Engineer: The site offers greasy helical surface, an exposed strand edge and scattered charges. How does a binder cover the nonpolar parts while satisfying the polar groups beside them? Our target is a reverse transcriptase RNase H-like domain-containing protein from Austropuccinia psidii MF-1, possibly just one domain of it.

Target sequence: MPDFKLPFKLYIDASGDGLGAELHQVHIINDKPVEGPICFISRQIKPTEARYGTSKIECLCLVWDLKKLNYFLEGCDFEVITDCTAVK

Starting minibinder, 91 residues: PLNIKFKKFKNNGFTVEVAEDVLDLVLEYGLSPSIIQKLMNVMLKKLFQSGKITKKTYKKLVKKTQKRLKKNGIDVDLTIDEEDLKPLKDQ

Predicted structure:
């Protein structure tokens, strides 16, 4: 259950043939922070995009995820977290 | 303000090429102006903070980026906060 008065956490990932994100939020339950998922998105990388280097694929993932999650993120504070790396 | 953490890129992962790729993709996909403003402000600030460009070059890139956004119908103000740009002083 999203609370638009609280910041979001956006975990982005570009790996294999796909890109996507997990949108999370931290709520206070019984005076303790509890992080939970709000939604998940993903898509397959297009053939024209497969030529991009790893850095550009991560940029693509960031931009696409922000576009798709605009309803949640517009007007809110959020943190983008990536464990995605350039391939090794 | 948008917080971006690139755990694998650290500070040295931000380059002019990355900033230009993000701008190209933002214009292609058409994000909302509010998100574009926040994203580009953070990306350009981090590029300067990485030590890869001078303050003068950073200011030129901000103005160039703003002009390009306006040309594509995105009329947002990219903020240069000089107070945030003083973490390291040269002797």
């Amino acid at each position: 259950m999203p609370d638009f008065k609280l910041p979001f956490k956006l975990y982005i990932d570009a790996s294999g043939d796909g890109l996507g994100a997990e949108l999370h939020q931290v709520h206070i339950i019984n005076d303790k922070p509890v992080e939970g998922p709000i939604c998940f998105i993903s898509r397959q990388i297009k053939p024209t995009e497969a030529r991009y280097g790893t850095s550009k694929i991560e940029c693509l993932c960031l931009v696409w995820d922000l576009k798709k999650l605009n309803y949640f993120l517009e007007g809110c504070d959020f943190e983008v977290i990536t464990d995605c790396t350039a391939v090794k | 303000p948008l917080n971006i953490k690139f755990k694998k890129f650290k500070n040295n992962g931000f380059t002019v090429e990355v900033a230009e790729d993000v701008l190209d993709l933002v214009l292609e996909y058409g994000l909302s102006p509010s998100i574009i403003q926040k994203l580009m402000n953070v990306m350009l600030k981090k590029l300067f903070q990485s030590g890869k460009i001078t303050k003068k070059t950073y200011k030129k890139l901000v103005k160039k980026t703003q002009k390009r956004l306006k040309k594509n119908g995105i009329d947002v103000d990219l903020t240069i906060d000089e107070e945030d740009l003083k973490p390291l002083k040269d002797q």

Analyst: Every structure and outcome here is computed, and none rests on a binding measurement. At the start, the binder's first strand pairs with the target's strand at F78 and V80, while its first two helices cover the target's helical surface from C59 to L73.

Engineer: Take L to A at binder position 25. The leucine rests on target C59, L60 and V63. Is that a predicted improvement or a regression?

Analyst: A regression. Alanine reaches only V63, and binder I35 also loses touch with target E74. A methyl group probably leaves too much of this nonpolar patch uncovered. The starting design remains the incumbent, our best so far.

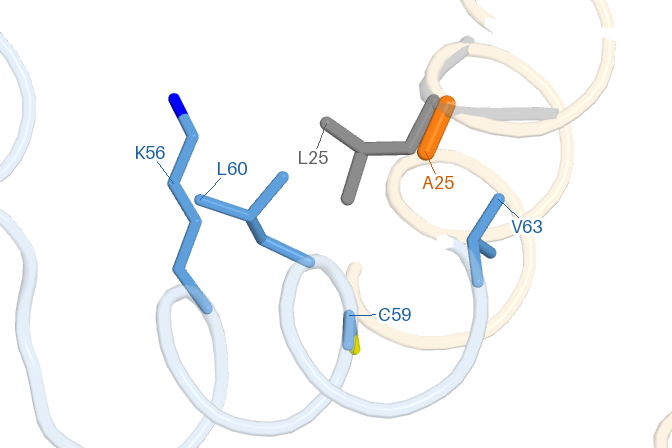
L to A at position 25 beside target K56, C59, L60 and V63, with the old side chain gray, the new one orange and target residues blue. Here and below, any dashes link polar atoms that lie close in one sampled model; the text goes by what most predictions agree on, which may be fewer bonds.

Engineer: Now L to M at position 2, Y to W at 29 and S to D at 32. L2 has no stable contact. Y29 hydrogen-bonds to target E49, touches L60 and bonds through backbone to K67; S32 hydrogen-bonds to target N70. Is predicted binding better?

Analyst: No, it's far worse. M2 reaches target C76 and F78, and W29 adds V63 and W64, but the E49 and N70 bonds disappear. D32 sits near target E74, and binder I35 loses L66 and E74. Repulsion between the acids may contribute, though no mutation is isolated.

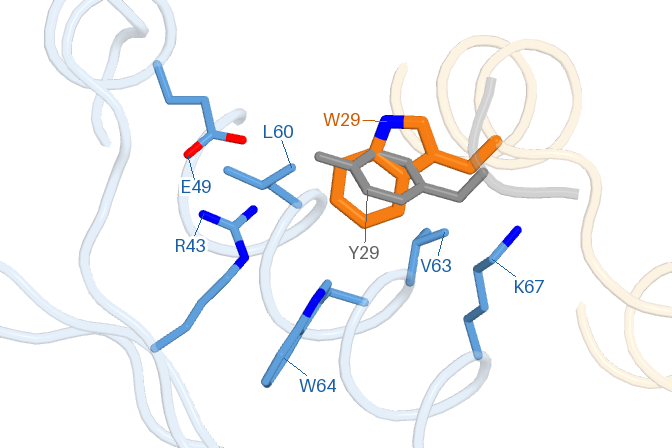
Y to W at position 29, with target E49, L60, V63, W64 and K67.

Engineer: Tell me if G to W at position 30 compromises binding in the model. This loop glycine only grazes target K67.

Analyst: Yes, it does. W30 makes a backbone hydrogen bond to K67, but its ring finds no steady packing. The contacts don't explain the decline; perhaps the loop needs glycine's conformational freedom.

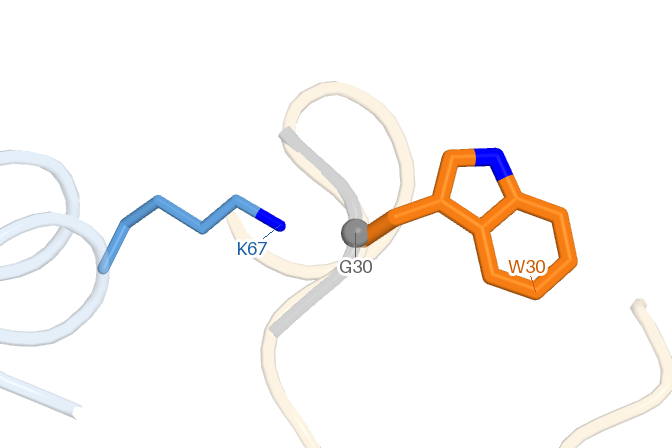
G to W at position 30, with target K67.

Engineer: Try L to Y at position 25, again replacing the leucine on target C59, L60 and V63. Predicted improvement or regression?

Analyst: A regression. Tyrosine keeps those partners and adds K56, but binder D21 loses K56 and binder Y29 loses its E49 bond. The ring may crowd its neighbours. Together with alanine, this suggests the patch suits a medium-sized side chain.

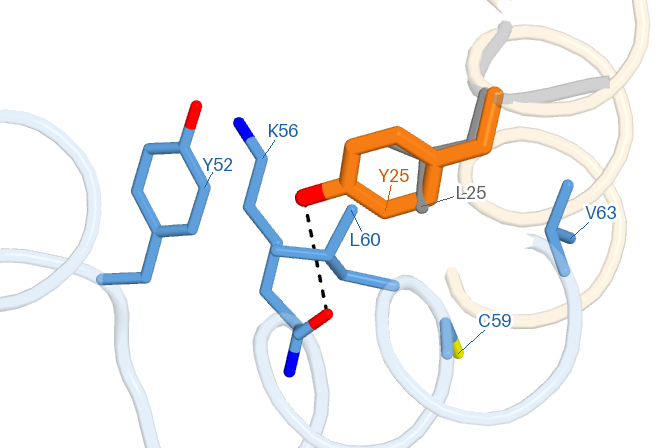
L to Y at position 25, with target Y52, K56, C59, L60 and V63.

Engineer: In the first helix, V18 barely reaches target S55 and C59. Is predicted binding better after V to D at position 18?

Analyst: Better, yes. Aspartate hydrogen-bonds to S55 and packs against C59. Elsewhere, binder K8 gains a backbone bond to target T82, and binder F9 settles onto I12 and L62. Giving the serine hydroxyl an acceptor probably helps seat this end of the interface. This design becomes the incumbent.

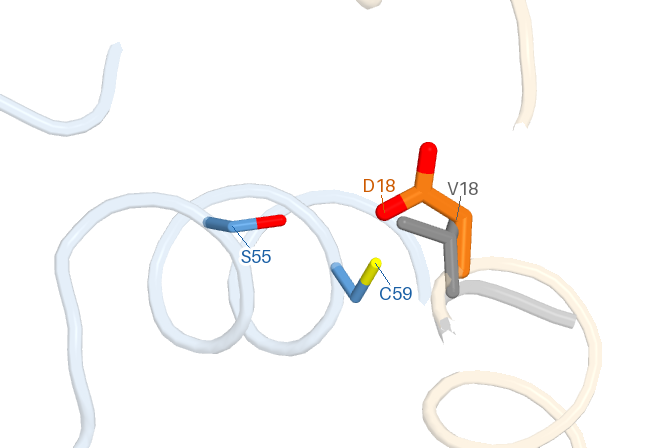
V to D at position 18, with target S55 and C59.

Engineer: Tell me if K to R at position 7 compromises predicted binding. K7 lies against target E79 and I81, pairing its backbone with V80 and T82.

Analyst: No, binding is intact, at about the same level. Arginine preserves the pairing and forms a salt bridge with E79, but also approaches target K9. Attraction and repulsion may cancel. The incumbent keeps lysine.

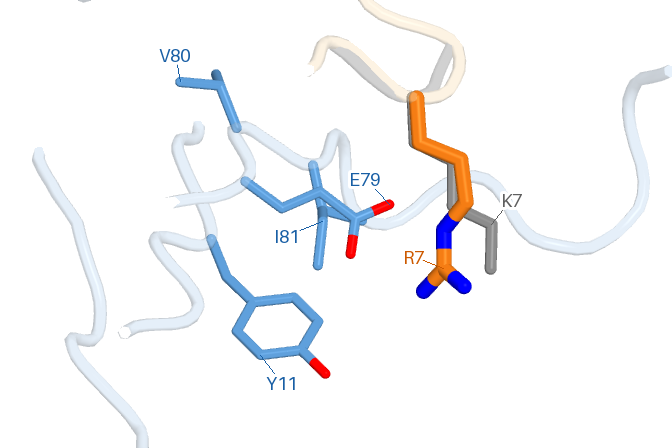
K to R at position 7, with target Y11, E79, V80 and I81.

Engineer: Consider V to S at position 26, I to M at 35 and K to R at 38. V26 touches target V63, I35 touches L66, L73 and E74, and K38 has no steady partner. Predicted improvement or regression?

Analyst: An improvement. S26 only brushes V63, while M35 packs on target L66, L73 and F78. R38 also lies on F78 and hydrogen-bonds to the backbone of L73, E74 and C76. Binder L25 gains target Y52, though F9 loses E58. Flexible methionine suits an uneven nonpolar surface, and arginine can donate to several carbonyls at once. Either might help, but the credit belongs to the set, and all three mutations enter the incumbent.

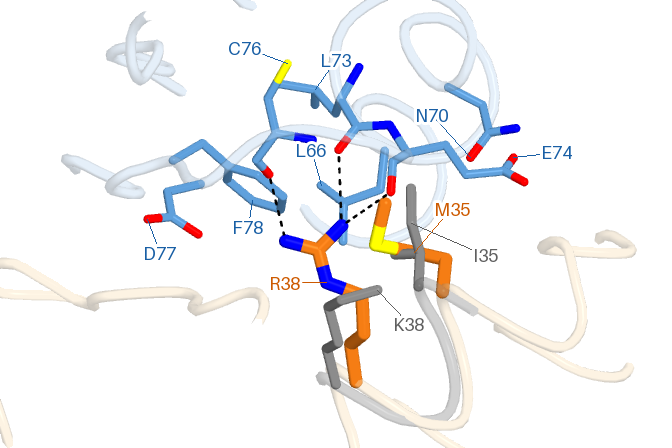
I to M at position 35 and K to R at 38, with target L66, L73, E74, C76 and F78.

Engineer: Next come L to P at position 2, K to R at 5 and K to E at 71. L2 now touches target G75 and C76. K5 pairs with F78 and V80 and touches E79, while K71 has no lasting contact. Is predicted binding better?

Analyst: Not better; essentially unchanged. P2 and R5 keep the same partners, E71 finds none, and binder L25 loses target Y52. Strand pairing uses backbone atoms, which probably explains the tolerance at position 5. The incumbent stays.

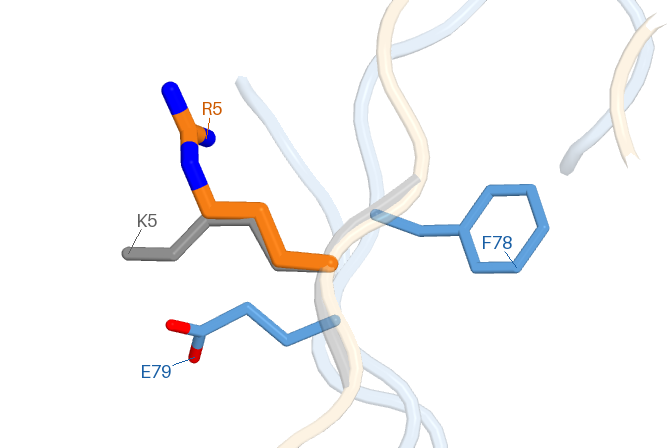
K to R at position 5, with target F78 and E79.

Engineer: Take K to L at position 8, K to R at 10 and M to K at 35. K8 bonds to target T82 and salt-bridges D83. K10 bonds to S55 and salt-bridges E58. M35 covers L66, L73 and F78. Tell me if these compromise predicted binding.

Analyst: Yes, binding is compromised. L8 and R10 merely skim target C84. K35 trades its packing for hydrogen bonds to N70 and the L73 backbone. Binder K7, F9 and L25 lose target T82, I12 and Y52, respectively. Lost salt bridges and a charge on a greasy patch are both plausible causes, and this design can't separate them.

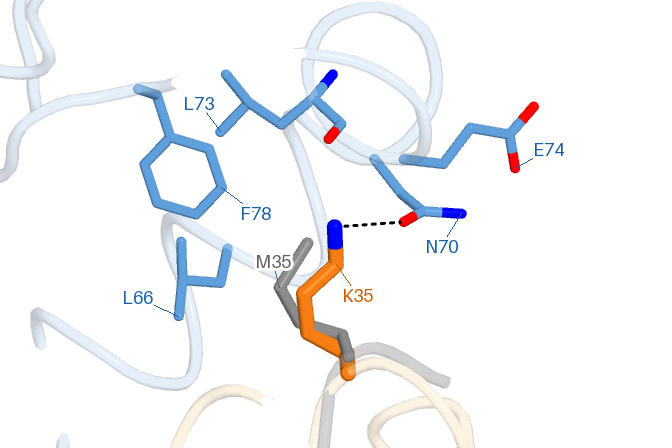
M to K at position 35, with target L66, N70, L73, E74 and F78.

Engineer: What about K to M at position 10 alone, replacing the lysine bonded to target S55 and E58? Predicted improvement or regression?

Analyst: Neither; it performs on par. Methionine packs along S55, E58 and C59, while binder L25 loses target Y52. Packing may offset the missing polar bonds, so this salt bridge looks dispensable. The incumbent retains K10.

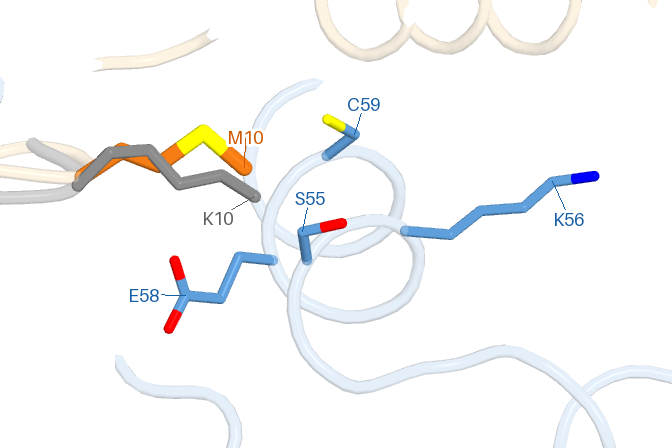
K to M at position 10, with target S55, K56, E58 and C59.

Engineer: Now L to P at position 2, N to K at 3 and L to I at 25. L2 touches target G75 and C76, N3 bonds through backbone to D77 and F78, and L25 spans Y52, K56, C59, L60 and V63. Is predicted binding better?

Analyst: Not better; about level, so the incumbent holds. P2 and K3 preserve their contacts, I25 keeps all but Y52, and binder L31 gains target V63. Isoleucine probably fits because it matches leucine in size and nonpolar character.

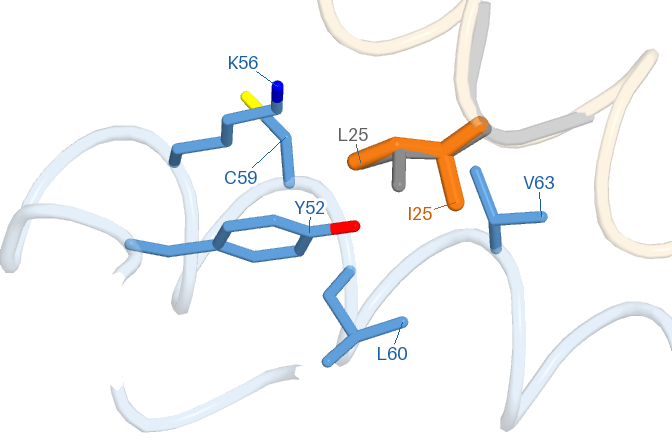
L to I at position 25, with target Y52, K56, C59, L60 and V63.

Engineer: Tell me if K to R at position 5, by itself, compromises predicted binding. The lysine pairs with target F78 and V80 and touches E79.

Analyst: No, binding is intact, with no gain to carry forward. Arginine repeats those contacts without forming a salt bridge to E79, so the two long cations appear interchangeable. Binder L25 again loses target Y52, apparently at little cost.

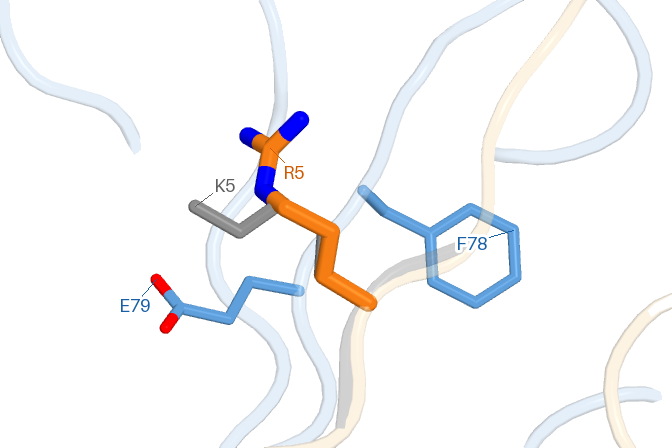
K to R at position 5, with target F78 and E79.

Engineer: Try L to M at position 2, L to R at 25 and Y to S at 29. L2 touches target G75 and C76, L25 covers the patch around C59, and Y29 engages E49, L60 and K67. Predicted improvement or regression?

Analyst: A regression. M2 keeps its partners, but R25 gives up target K56 and C59, and S29 retains only the backbone bond to K67. Binder D21 also loses K56. Adding charge and removing a ring probably both spoil the nonpolar cover, though their shares are unknown.

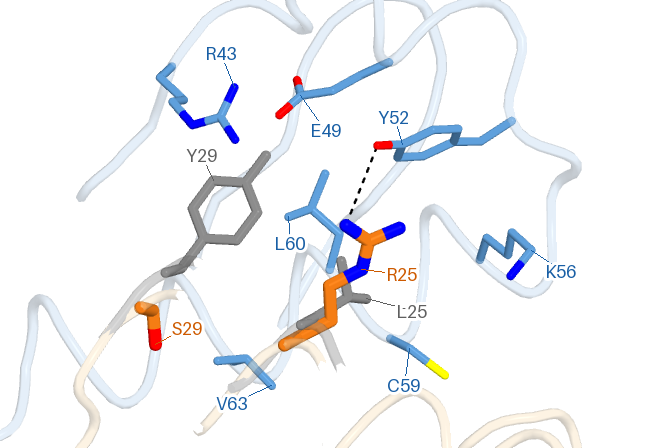
L to R at position 25 and Y to S at 29, with target E49, Y52, K56, C59, L60 and V63.

Engineer: N41, in the binder's second helix, has no stable target contact. Is predicted binding better after N to K at position 41?

Analyst: Not better; unchanged. Lysine finds no partner either, which likely explains it. The incumbent stays.

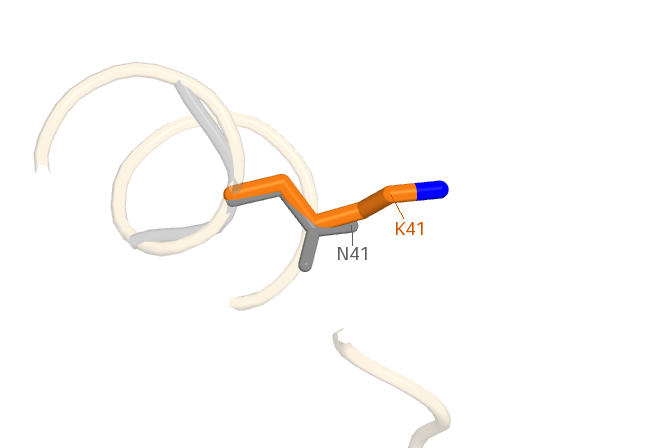
N to K at position 41, with no target residue near enough to draw.

Engineer: Consider L to P at position 2, Y to F at 29 and K to L at 55. L2 touches target G75 and C76, Y29 engages E49, L60 and K67, and binder K55 has no steady contact. Tell me if predicted binding suffers.

Analyst: No, it matches the incumbent without displacing it. P2 adds target D77, and L55 stays unengaged. F29 loses the E49 bond, keeps L60 and K67, and adds V63 and W64. Binder V22 and L31 gain target V63, S32 bonds to E74, and L25 loses Y52. The tyrosine hydroxyl seems optional, at least in this combination.

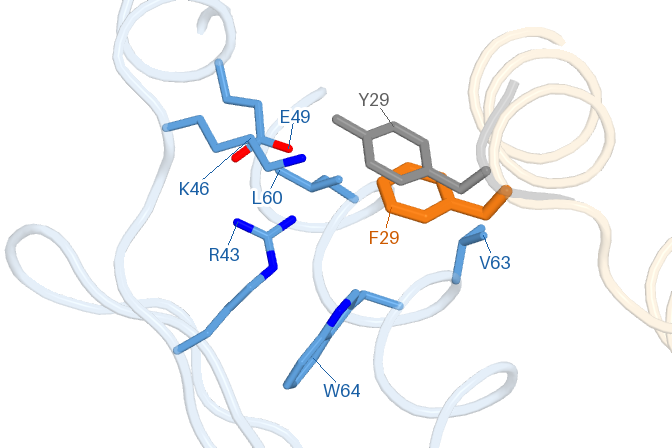
Y to F at position 29, with target E49, L60, V63 and W64.

Engineer: Take P to K at position 87, a loop residue with no lasting target contact. Predicted improvement or regression?

Analyst: Neither; it's on par. The lysine is probably too remote to matter, and the incumbent keeps proline.

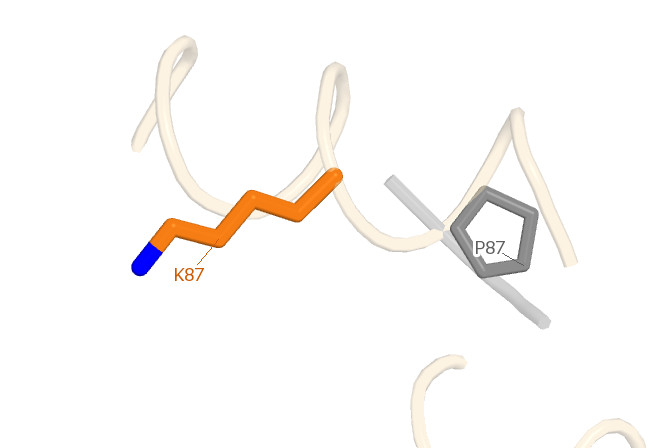
P to K at position 87, with the old binder laid onto the new pose and no target residue near enough to draw.

Engineer: Binder V22 rests on target C59. Is predicted binding better after V to Y at position 22?

Analyst: Not better; about the same. Tyrosine adds target L62, and binder S32 bonds to E74. However, binder F9 loses I12 and L62, and K10 loses its bond to the S55 backbone. The ring seems to take over surface that F9 already covered. The incumbent stands.

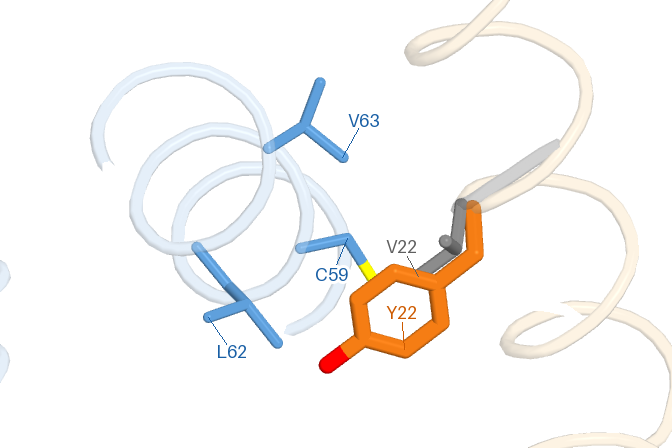
V to Y at position 22, with target C59, L62 and V63.

Engineer: Which design comes out best overall?

Analyst: The one carrying V to D at position 18, V to S at 26, I to M at 35 and K to R at 38. Its predicted binding is far better than the start's, and the modelled interface is confident.

Final sequence: PLNIKFKKFKNNGFTVEDAEDVLDLSLEYGLSPSMIQRLMNVMLKKLFQSGKITKKTYKKLVKKTQKRLKKNGIDVDLTIDEEDLKPLKDQ

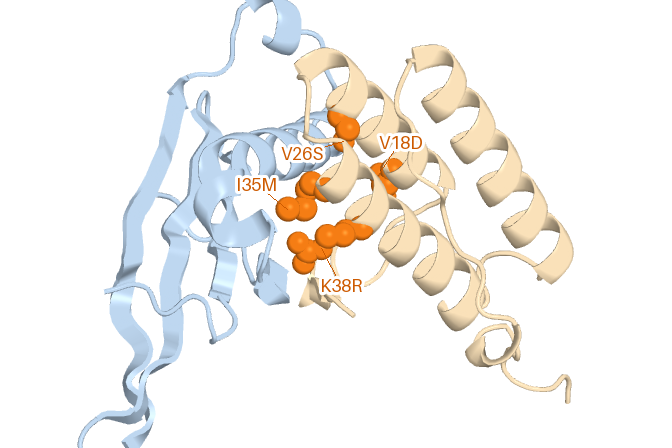
The final complex, with the target pale blue, the binder pale orange and side chains that differ from the start as orange spheres.

Engineer: So what does this target want from a binder?

Analyst: The predictions favor a strand at binder positions 3 to 7, paired with the target from F78 to T82, with some freedom in its side chains. They favor nonpolar cover beside it: F9 on target I12 and L62, leucine or isoleucine at 25 over C59, L60 and V63, tyrosine or phenylalanine at 29, and L31 and L39 on L66. Aspartate at 18, bonded to target S55, is the one gain traced to a single mutation. M35 on target L66, L73 and F78, and R38 against the nearby backbone, are favored as a set with S26.

The predictions argue against alanine or tyrosine at 25 and tryptophan at 30. Less certainly, because they come with other mutations, avoid positive charge at 25 or 35, serine or tryptophan at 29, an acid at 32 near target E74, and losing K8's salt bridge to target D83. Extra contacts are unlikely to help when they displace those a neighbour already makes.